A surface that mixes exposed leucines and phenylalanines with lysines, arginines and glutamates poses a double problem: a binder must cover the oily patches without stranding the neighboring charges away from water or a partner. Such a site was offered by the target here, a sensor of an ECF-type sigma factor from Flavobacteriia. All structures and binding changes described are a computational model's predictions, not observations.

The target sequence, possibly a single domain of the protein: MKTKIYSLLILLLFTSLGFSQGFRDKKEKIKALKIAFISQKLSLTTEQAEKFWPIYNKYEDKIVALKETQLKQRFQKKELTDEEALKQIEEAEAAEVEIMSLKKKMRAELIPVIGADKVVELQKIEHEFHKKLLEKLKDRKGPPPPRR

The starting design, a helical minibinder of 94 residues: SKEEILKKMLKAFESISEAIKKNGKIDEGDIEAFVILYIIIEDFIDDMYRDNELSEEERDKIRDKLDEDLDEALERLDEDQLENAVILVFMIIE

The predicted pose of the binder on its target:
């Protein structure tokens, strides 16, 4: 009980700062890292890359935005009535349907440009990128501070 | 007490870590708590060490266990879970 309350208070402090220019800058840096990582791992011709990136970025931006909204709803500390809970369930289900629809549309637009084999490779590369980003949590600590 | 708070956070973190390892029923809220606990515990033990309330050896032991559990969880989470965890981290961390 107390551990969950303490964790929620810490989380509330982070969310109470809201989304500042600093947060938007971090998103753009991560997007740039993802672009660099995919570019290095996915062998595209110049012509393919010129067509691939506008398609990929368009759909990925929409998917990330929907996922951010879903996460924000789950972190709202609010007691819900039955009516509000049902509405939240319906909105979450609608978001899942839309995310799947966007993924299917992106795949349909990418396959003529890069081929299905590279779309499968892209999925594996994205998985690797996300795993490597989370592994970076271990690096944020740095060396132990000196004792004083 | 800080020691009791730390023990409860570690217990909660380990419970979720074990559930992930077993591919048991783990919901998105538990994954979110796992990521949050990792971040908070790291900051908490660093603060305790800086204040001479935790030895370097005790902090390093806790860090090593947390990192081991993170690595194991990352091998078991699917792509949607990983992407959601990434988004969460960047919504929370400055």
């Amino acid at each position: 009980m107390k551990t969950k309350i303490y964790s929620l208070l810490i989380l509330l402090l982070f969310t109470s700062l809201g989304f500042s220019q600093g947060f938007r800058d971090k998103k753009e840096k991560i997007k740039a890292l993802k672009i660099a990582f995919i570019s290095q791992k996915l062998s595209l011709t110049t012509e393919q890359a010129e067509k691939f990136w506008p398609i990929y970025n368009k759909y990925e931006d929409k998917i990330v935005a929907l996922k951010e909204t879903q996460l924000k709803q789950r972190f709202q500390k609010k007691e819900l009535t039955d009516e509000e809970a049902l509405k939240q369930i319906e909105e979450a289900e609608a978001a899942e349907v839309e995310i799947m629809s966007l993924k299917k549309k992106m795949r349909a637009e990418l396959i003529p440009v890069i081929g299905a084999d590279k779309v499968v490779e892209l999925q594996k590369i994205e998985h690797e990128f996300h795993k490597k980003l989370l592994e970076k949590l271990k690096d944020r600590k740095g060396p132990p501070p000196p004792r004083r | 007490s800080k020691e009791e708070i730390l023990k409860k956070m570690l217990k909660a973190f380990e419970s979720i870590s074990e559930a992930i390892k077993k591919n048991g029923k783990i919901d998105e809220g538990d994954i979110e708590a796992f990521v949050i606990l990792y971040i908070i515990i790291e900051d908490f033990i660093d603060d305790m060490y800086r204040d001479n309330e935790l030895s370097e050896e005790e902090r390093d032991k806790i860090r090593d266990k947390l990192d081991e559990d993170l690595d194991e969880a990352l091998e078991r989470l699917d792509e949607d879970q990983l992407e959601n965890a990434v988004i969460l981290v960047f919504m929370i961390i400055e």

The binder's fourth helix laid Val86, Ile87 and Met91 against hydrophobic target residues including Leu71, Leu133 and Leu134, while its second and third helices added nonpolar contacts and salt bridges. This design was the first baseline, the best design so far, on which a mutant was built and against which it was judged.

The first mutant combined M9L, L54I and F90L. Binder Met9 had no steady target contact, Leu54 grazed target Arg147, and Phe90 rested on target Ile30. The prediction was that this mutant might well bind as tightly as the baseline, and it was set aside. Leu90 reached target Phe23 as well as Ile30, suggesting that an aromatic ring was dispensable there.

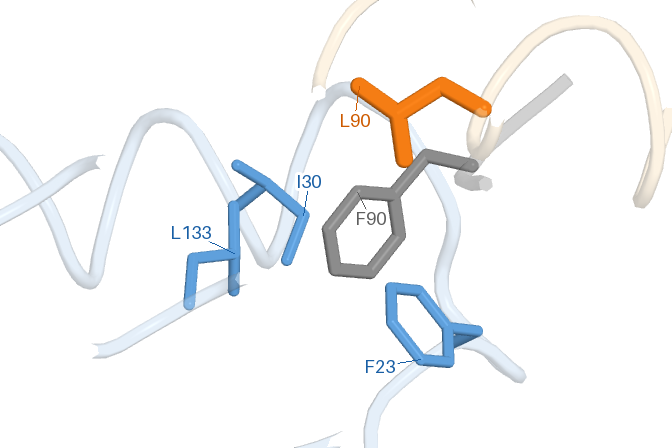
F90L is shown with the old side chain in gray, the new one in orange, and target Phe23, Ile30 and Leu133 in blue. Each close-up shows one of several predicted models, with close polar atoms joined by dashes; the discussion ignores those that don't recur across predictions.

E83Q altered a fourth-helix glutamate that touched target His130 and formed a salt bridge with Lys67, while lying near the target's Glu60. Predicted binding was enhanced, and this mutant became the baseline. Gln83 stayed against Lys67 and His130 and hydrogen-bonded to both Glu60 and Lys67. An amide can donate and accept hydrogen bonds, so it probably satisfied both charged neighbors while removing the repulsion between acids.

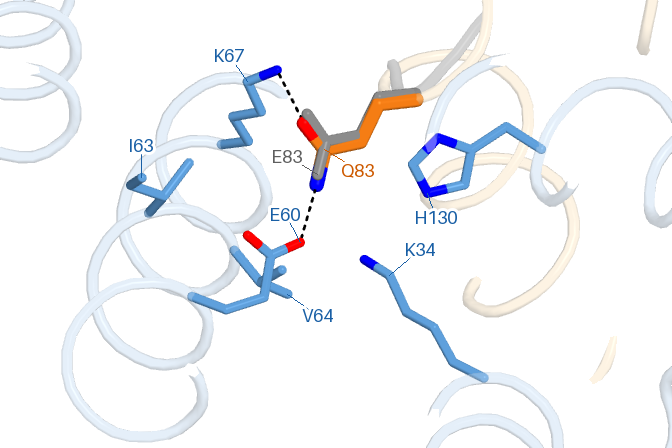
E83Q is shown among target Glu60, Lys67 and His130.

I36V shortened a second-helix residue lying against target Leu13 and Phe75. The model suggested that this left affinity where it was, so Ile36 stayed. Valine only brushed target Leu9 and Ile10, which implied that a snug fit here mattered little.

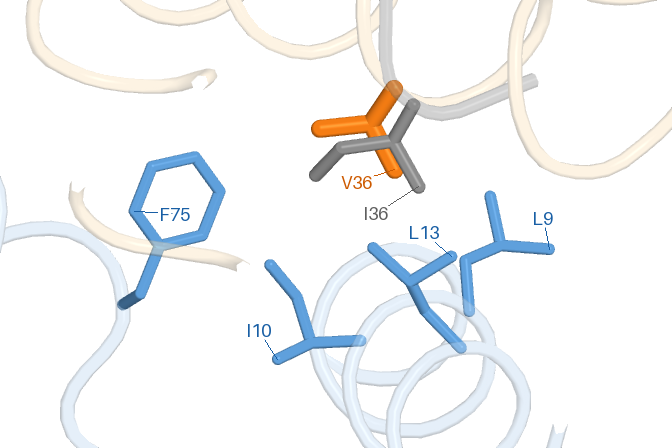
I36V appears with target Leu9, Ile10, Leu13 and Phe75.

D27N, E28A and I40P came together. The binder's loop residue Asp27 had no steady partner; in its second helix, Glu28 paired with target Arg74 and Ile40 touched target Leu13. This mutant was expected to bind about as tightly as the baseline and was not kept. None of the new residues held a target contact, but binder Tyr38 gained one with target Lys138, and binder Asn84 with target Leu71. These may have offset the losses, although proline usually strains a helix.

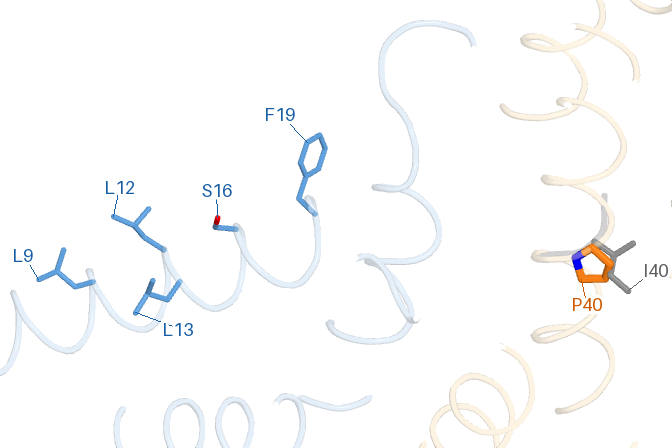
I40P is drawn with target Leu9, Leu12 and Leu13.

E32Q and E42Y each removed a charge from the second helix. Glu32 had touched target Leu71 and Phe75 and paired with Arg74, while Glu42 skimmed target Arg140 and Lys141. Computed binding was preserved, and the baseline stood. Gln32 retained only Leu71, and Tyr42 scarcely reached Arg140. As in the previous mutant, a salt bridge to target Arg74 appeared expendable.

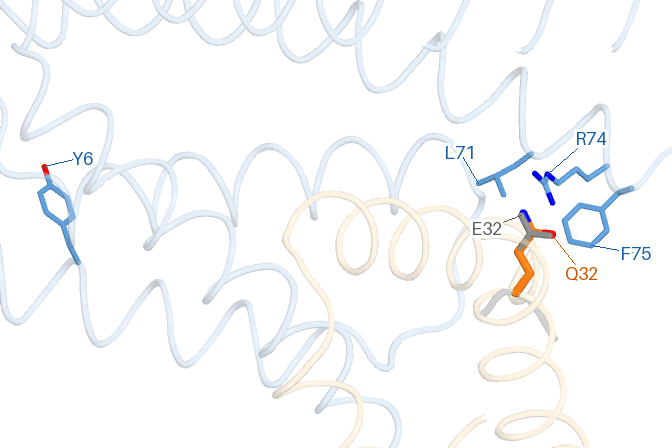
E32Q is shown beside target Leu71, Arg74 and Phe75.

A85F and I93Q changed a fourth-helix alanine resting on target Leu134 and a residue near the binder's C-terminus with no lasting contact. The model put affinity about where it had been, and neither mutation was retained. Phe85 still met Leu134, and Gln93 lightly touched target Lys26 and Leu137. Target Arg140 switched its salt bridge from binder Asp43 to Glu42, perhaps an even trade.

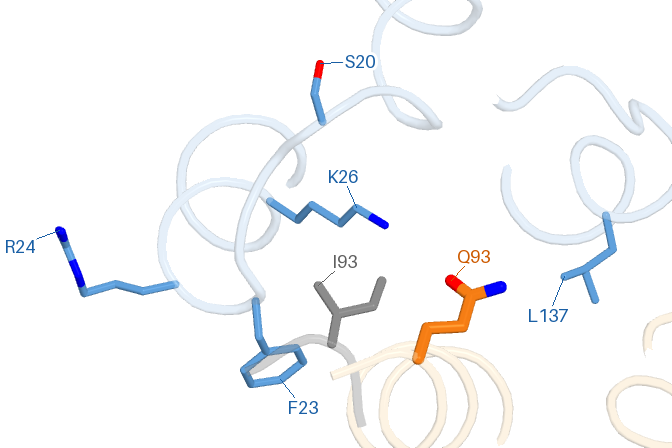
I93Q appears with target Ser20, Lys26 and Leu137.

A85W placed a still larger ring at the alanine facing target Leu134. Taken alone, it was predicted to bind about as tightly as the baseline, so alanine remained. Trp85 touched Leu134 and nothing new. The position seemed to have room for bulk but little further surface to bury.

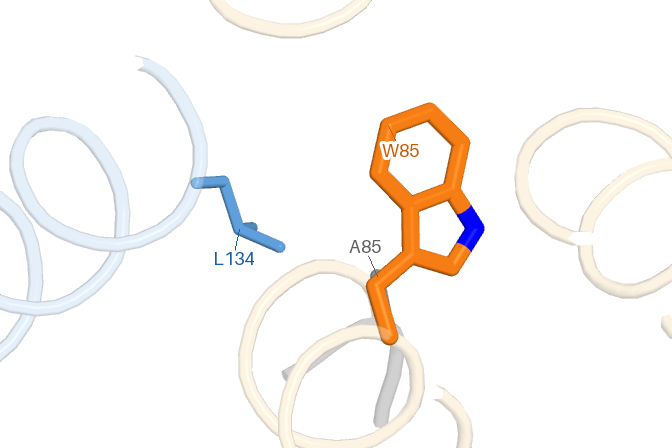
A85W is drawn against target Leu134.

R50K changed a second-helix arginine that lay against Pro145 and the like-charged Arg148 in the target's tail, sharing a backbone hydrogen bond with the latter. Modelled binding was preserved, and the baseline was unchanged. The pose shifted, Lys50 held no steady contact, and neighboring binder residues lost links to the tail. Those links probably contributed little.

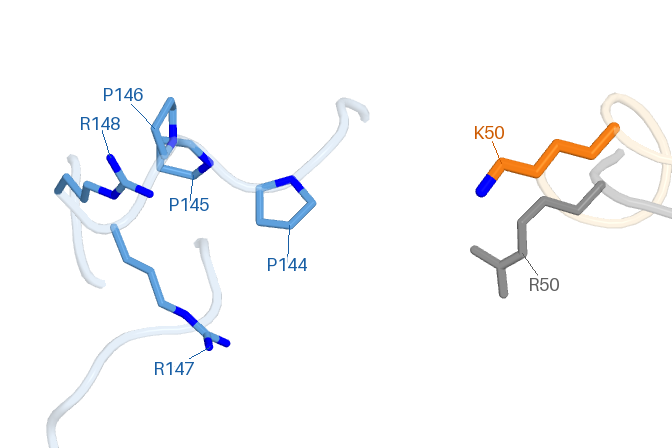
R50K is shown with the target's tail from Pro144 to Arg148.

N52G removed a loop side chain that hydrogen-bonded to target Arg147. The model suggested that affinity stayed level, and the mutation was dropped. Gly52 had no stable partner, and binder Tyr49 and Arg50 also lost tail contacts, again hinting that the tip of the target was a weak anchor.

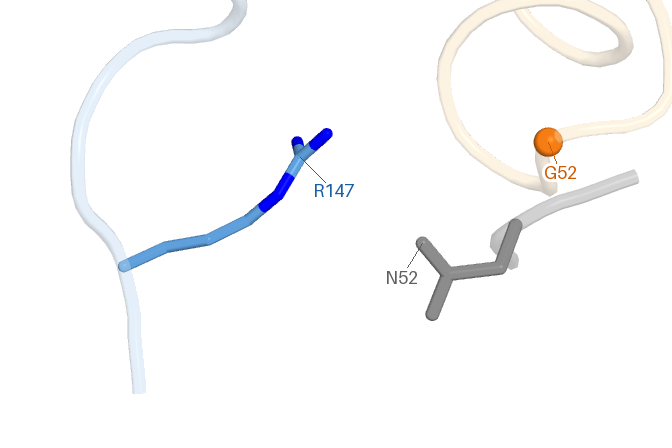
N52G appears beside target Arg147.

Y38V, D43S and D80L spanned two helices. In the second, Tyr38 leaned on target Leu137 and Asp43 paired with target Arg140; in the fourth, Asp80 bridged target Lys67 and Lys103. This mutant was predicted to bind far less tightly than the baseline and was discarded. The model could not place it reliably, so no new contacts could be read. Losing an aromatic contact along with the salt bridges was a plausible cause, but the blame could not be divided.

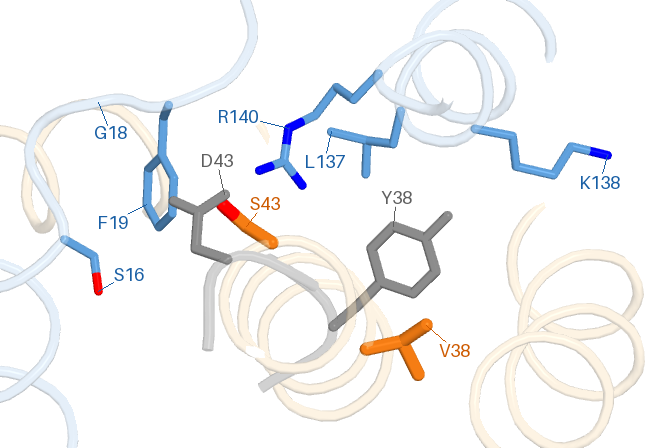
D43S and Y38V are shown near target Leu137, Lys138 and Arg140, with the mutant laid onto the baseline's pose.

R63E and L74W lay in the third helix, where Arg63 touched target Lys141 and Leu74 nestled among target Lys131, Leu134 and Glu135. Predicted binding was diminished, and the baseline was kept. Glu63 lost touch with the target, Trp74 kept only Leu134, and binder Asp71 no longer pressed against target Lys138. Tryptophan may have fitted the leucine's niche poorly, though the charge reversal could equally have been responsible.

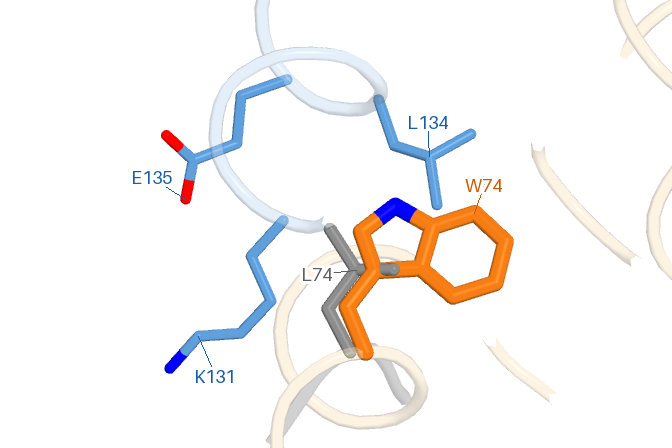
L74W is drawn with target Lys131, Leu134 and Glu135.

Y38W exchanged the binder tyrosine on target Leu137 for another aromatic residue. The model suggested that this left affinity far lower than before, so tyrosine stayed. No trustworthy arrangement of the complex emerged to explain the loss. With tryptophan costly on its own and valine present in an earlier large loss, the position seemed to need tyrosine's particular shape or its hydroxyl.

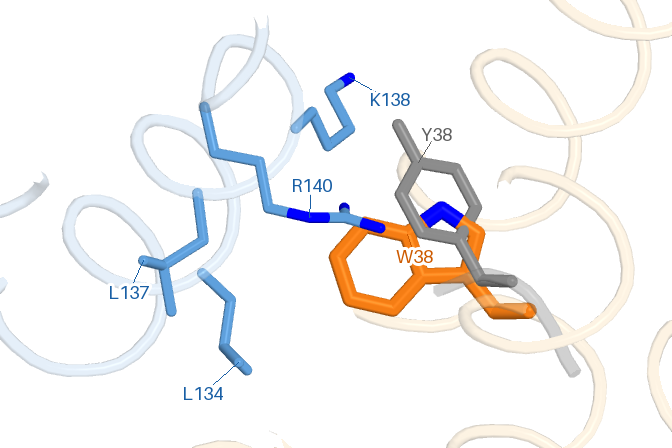
Y38W appears with target Leu134, Leu137, Lys138 and Arg140.

E42V, D46Y and E94D replaced three acidic binder residues. In the second helix, Glu42 grazed target Arg140 and Lys141 and Asp46 had no steady contact; the terminal Glu94 just reached target Lys27. Computed binding was greatly enhanced, and all three mutations entered the baseline. Val42 settled against target Arg140, Tyr46 covered target Lys141 and Gly142, and Asp94 formed a salt bridge with target Arg147. Binder Asp43 and Asp47 also met target Pro143, while Tyr49 and Arg50 gave up contacts farther along the tail. The helix probably gained by offering a less charged surface to the start of this target loop, although no mutation was tested alone.

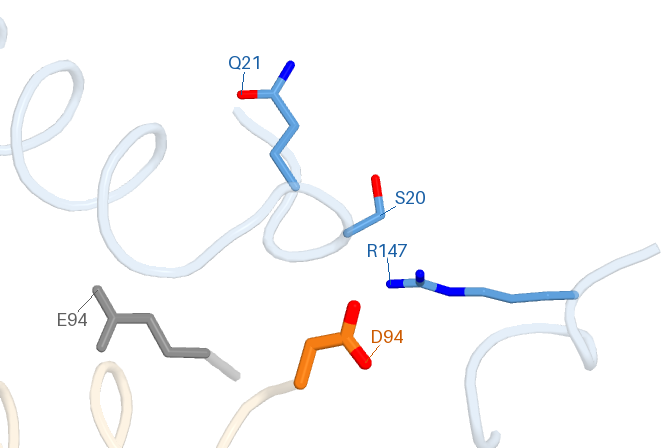
E94D is shown with target Ser20, Gln21 and Arg147, with the old binder laid onto the new pose.

N23S and F90A changed a binder loop residue without a steady partner and the fourth-helix phenylalanine, which now touched target Phe23 and Ile30. By prediction, this mutant might well bind more tightly than the baseline, which it replaced. Ser23 remained unengaged, Ala90 met target Phe23 and Lys26, and binder Val86 and Ile40 gained contacts with target Ile30 and Leu17, respectively. A small side chain may have let the helix sit closer in a way the earlier leucine had not, but a contribution from N23S could not be excluded.

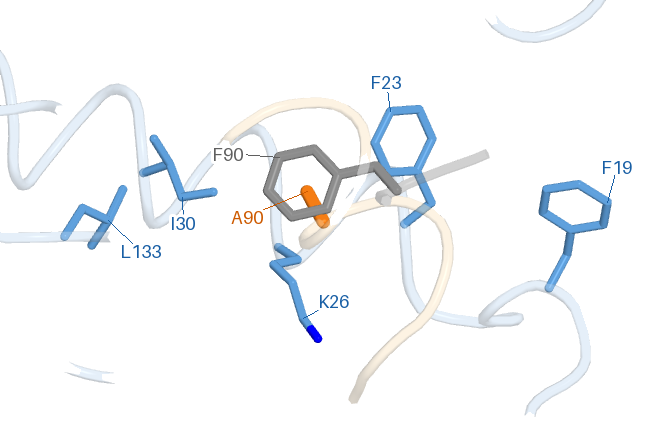
F90A is drawn among target Phe23, Lys26 and Ile30.

R50L and E79N were paired next. Binder Arg50 by now had no stable contact, whereas Glu79, in the fourth helix, touched target Glu126 and hydrogen-bonded to His127 and His130. Predicted binding was preserved, and neither mutation was adopted. Leu50 stayed free, while Asn79 kept the bonds to His130 and the backbone of His127, so a shorter, neutral polar group apparently sufficed.

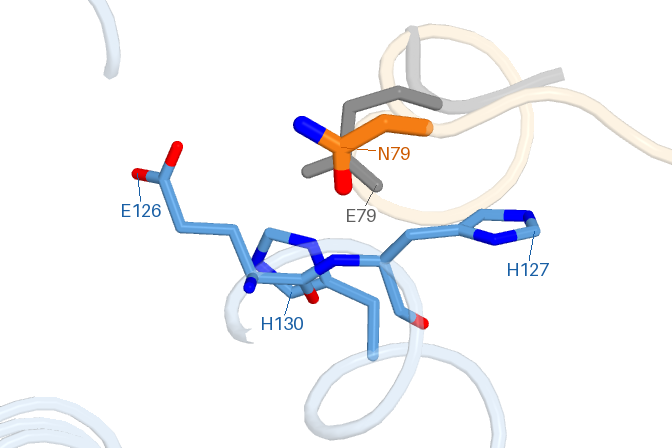
E79N appears with target Glu126, His127 and His130.

E56R, D67N and I93T involved the third helix and the terminal loop. Binder Glu56 had no regular partner, Asp67 lay against target Lys138, and Ile93 touched target Arg140 while its backbone bonded to target Lys26. The model suggested that affinity remained where it was, and the baseline held. Arg56 found no partner, Asn67 kept Lys138, and Thr93 added hydrogen bonds to target Ser20 and Lys26. Binder Ile39 and Val42 lost contact with target Arg140, possibly cancelling that gain.

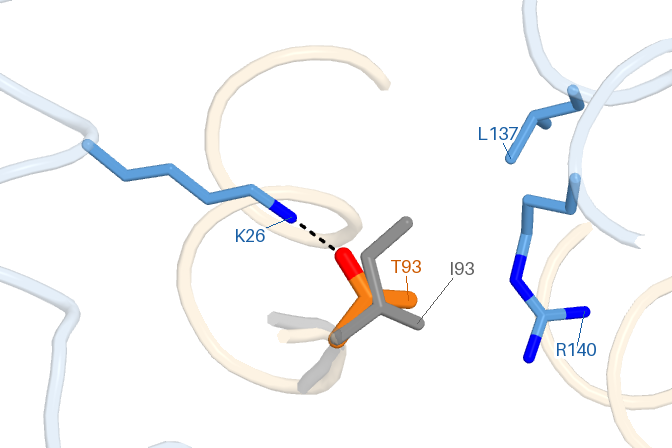
I93T is shown with target Lys26, Leu137 and Arg140.

The best design overall carried N23S, E42V, D46Y, E83Q, F90A and E94D. It was predicted to bind far better than the starting design, with a confidently modelled interface.

Its sequence: SKEEILKKMLKAFESISEAIKKSGKIDEGDIEAFVILYIIIVDFIYDMYRDNELSEEERDKIRDKLDEDLDEALERLDEDQLQNAVILVAMIID

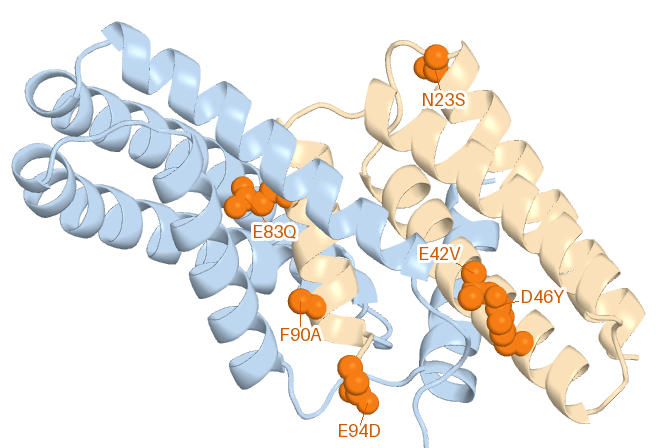
The whole final complex is shown with the target in pale blue, the binder in pale orange, and side chains that differ from the start as orange spheres.

The predictions favored a hydrophobic fourth-helix face, with binder Val86, Ile87, Leu88, Val89 and Met91 covering the target's nonpolar patches, though these residues were never varied. Beside them, the clearest preference was for a neutral amide at binder position 83, between target Glu60 and Lys67. In the second helix, the model favored keeping Tyr38, which in the final complex lay on target Leu137 and hydrogen-bonded to its backbone. Combined mutations pointed, less certainly, to a small residue at binder position 90, a nonpolar one at 42 and an aromatic one at 46, the latter two facing target Arg140 to Gly142. Binder Asp94 accompanied the large gain but ended up bonding to target Ser20 and Lys26 instead of Arg147.

The predictions argued against tryptophan at binder position 38, against shrinking that residue while removing the acids at 43 and 80, and against reversing the charge of Arg63 while enlarging Leu74. Extra bulk at binder position 85 brought no predicted benefit, and contacts from binder positions 49 to 52 to the tip of the target's tail could be lost at little apparent cost.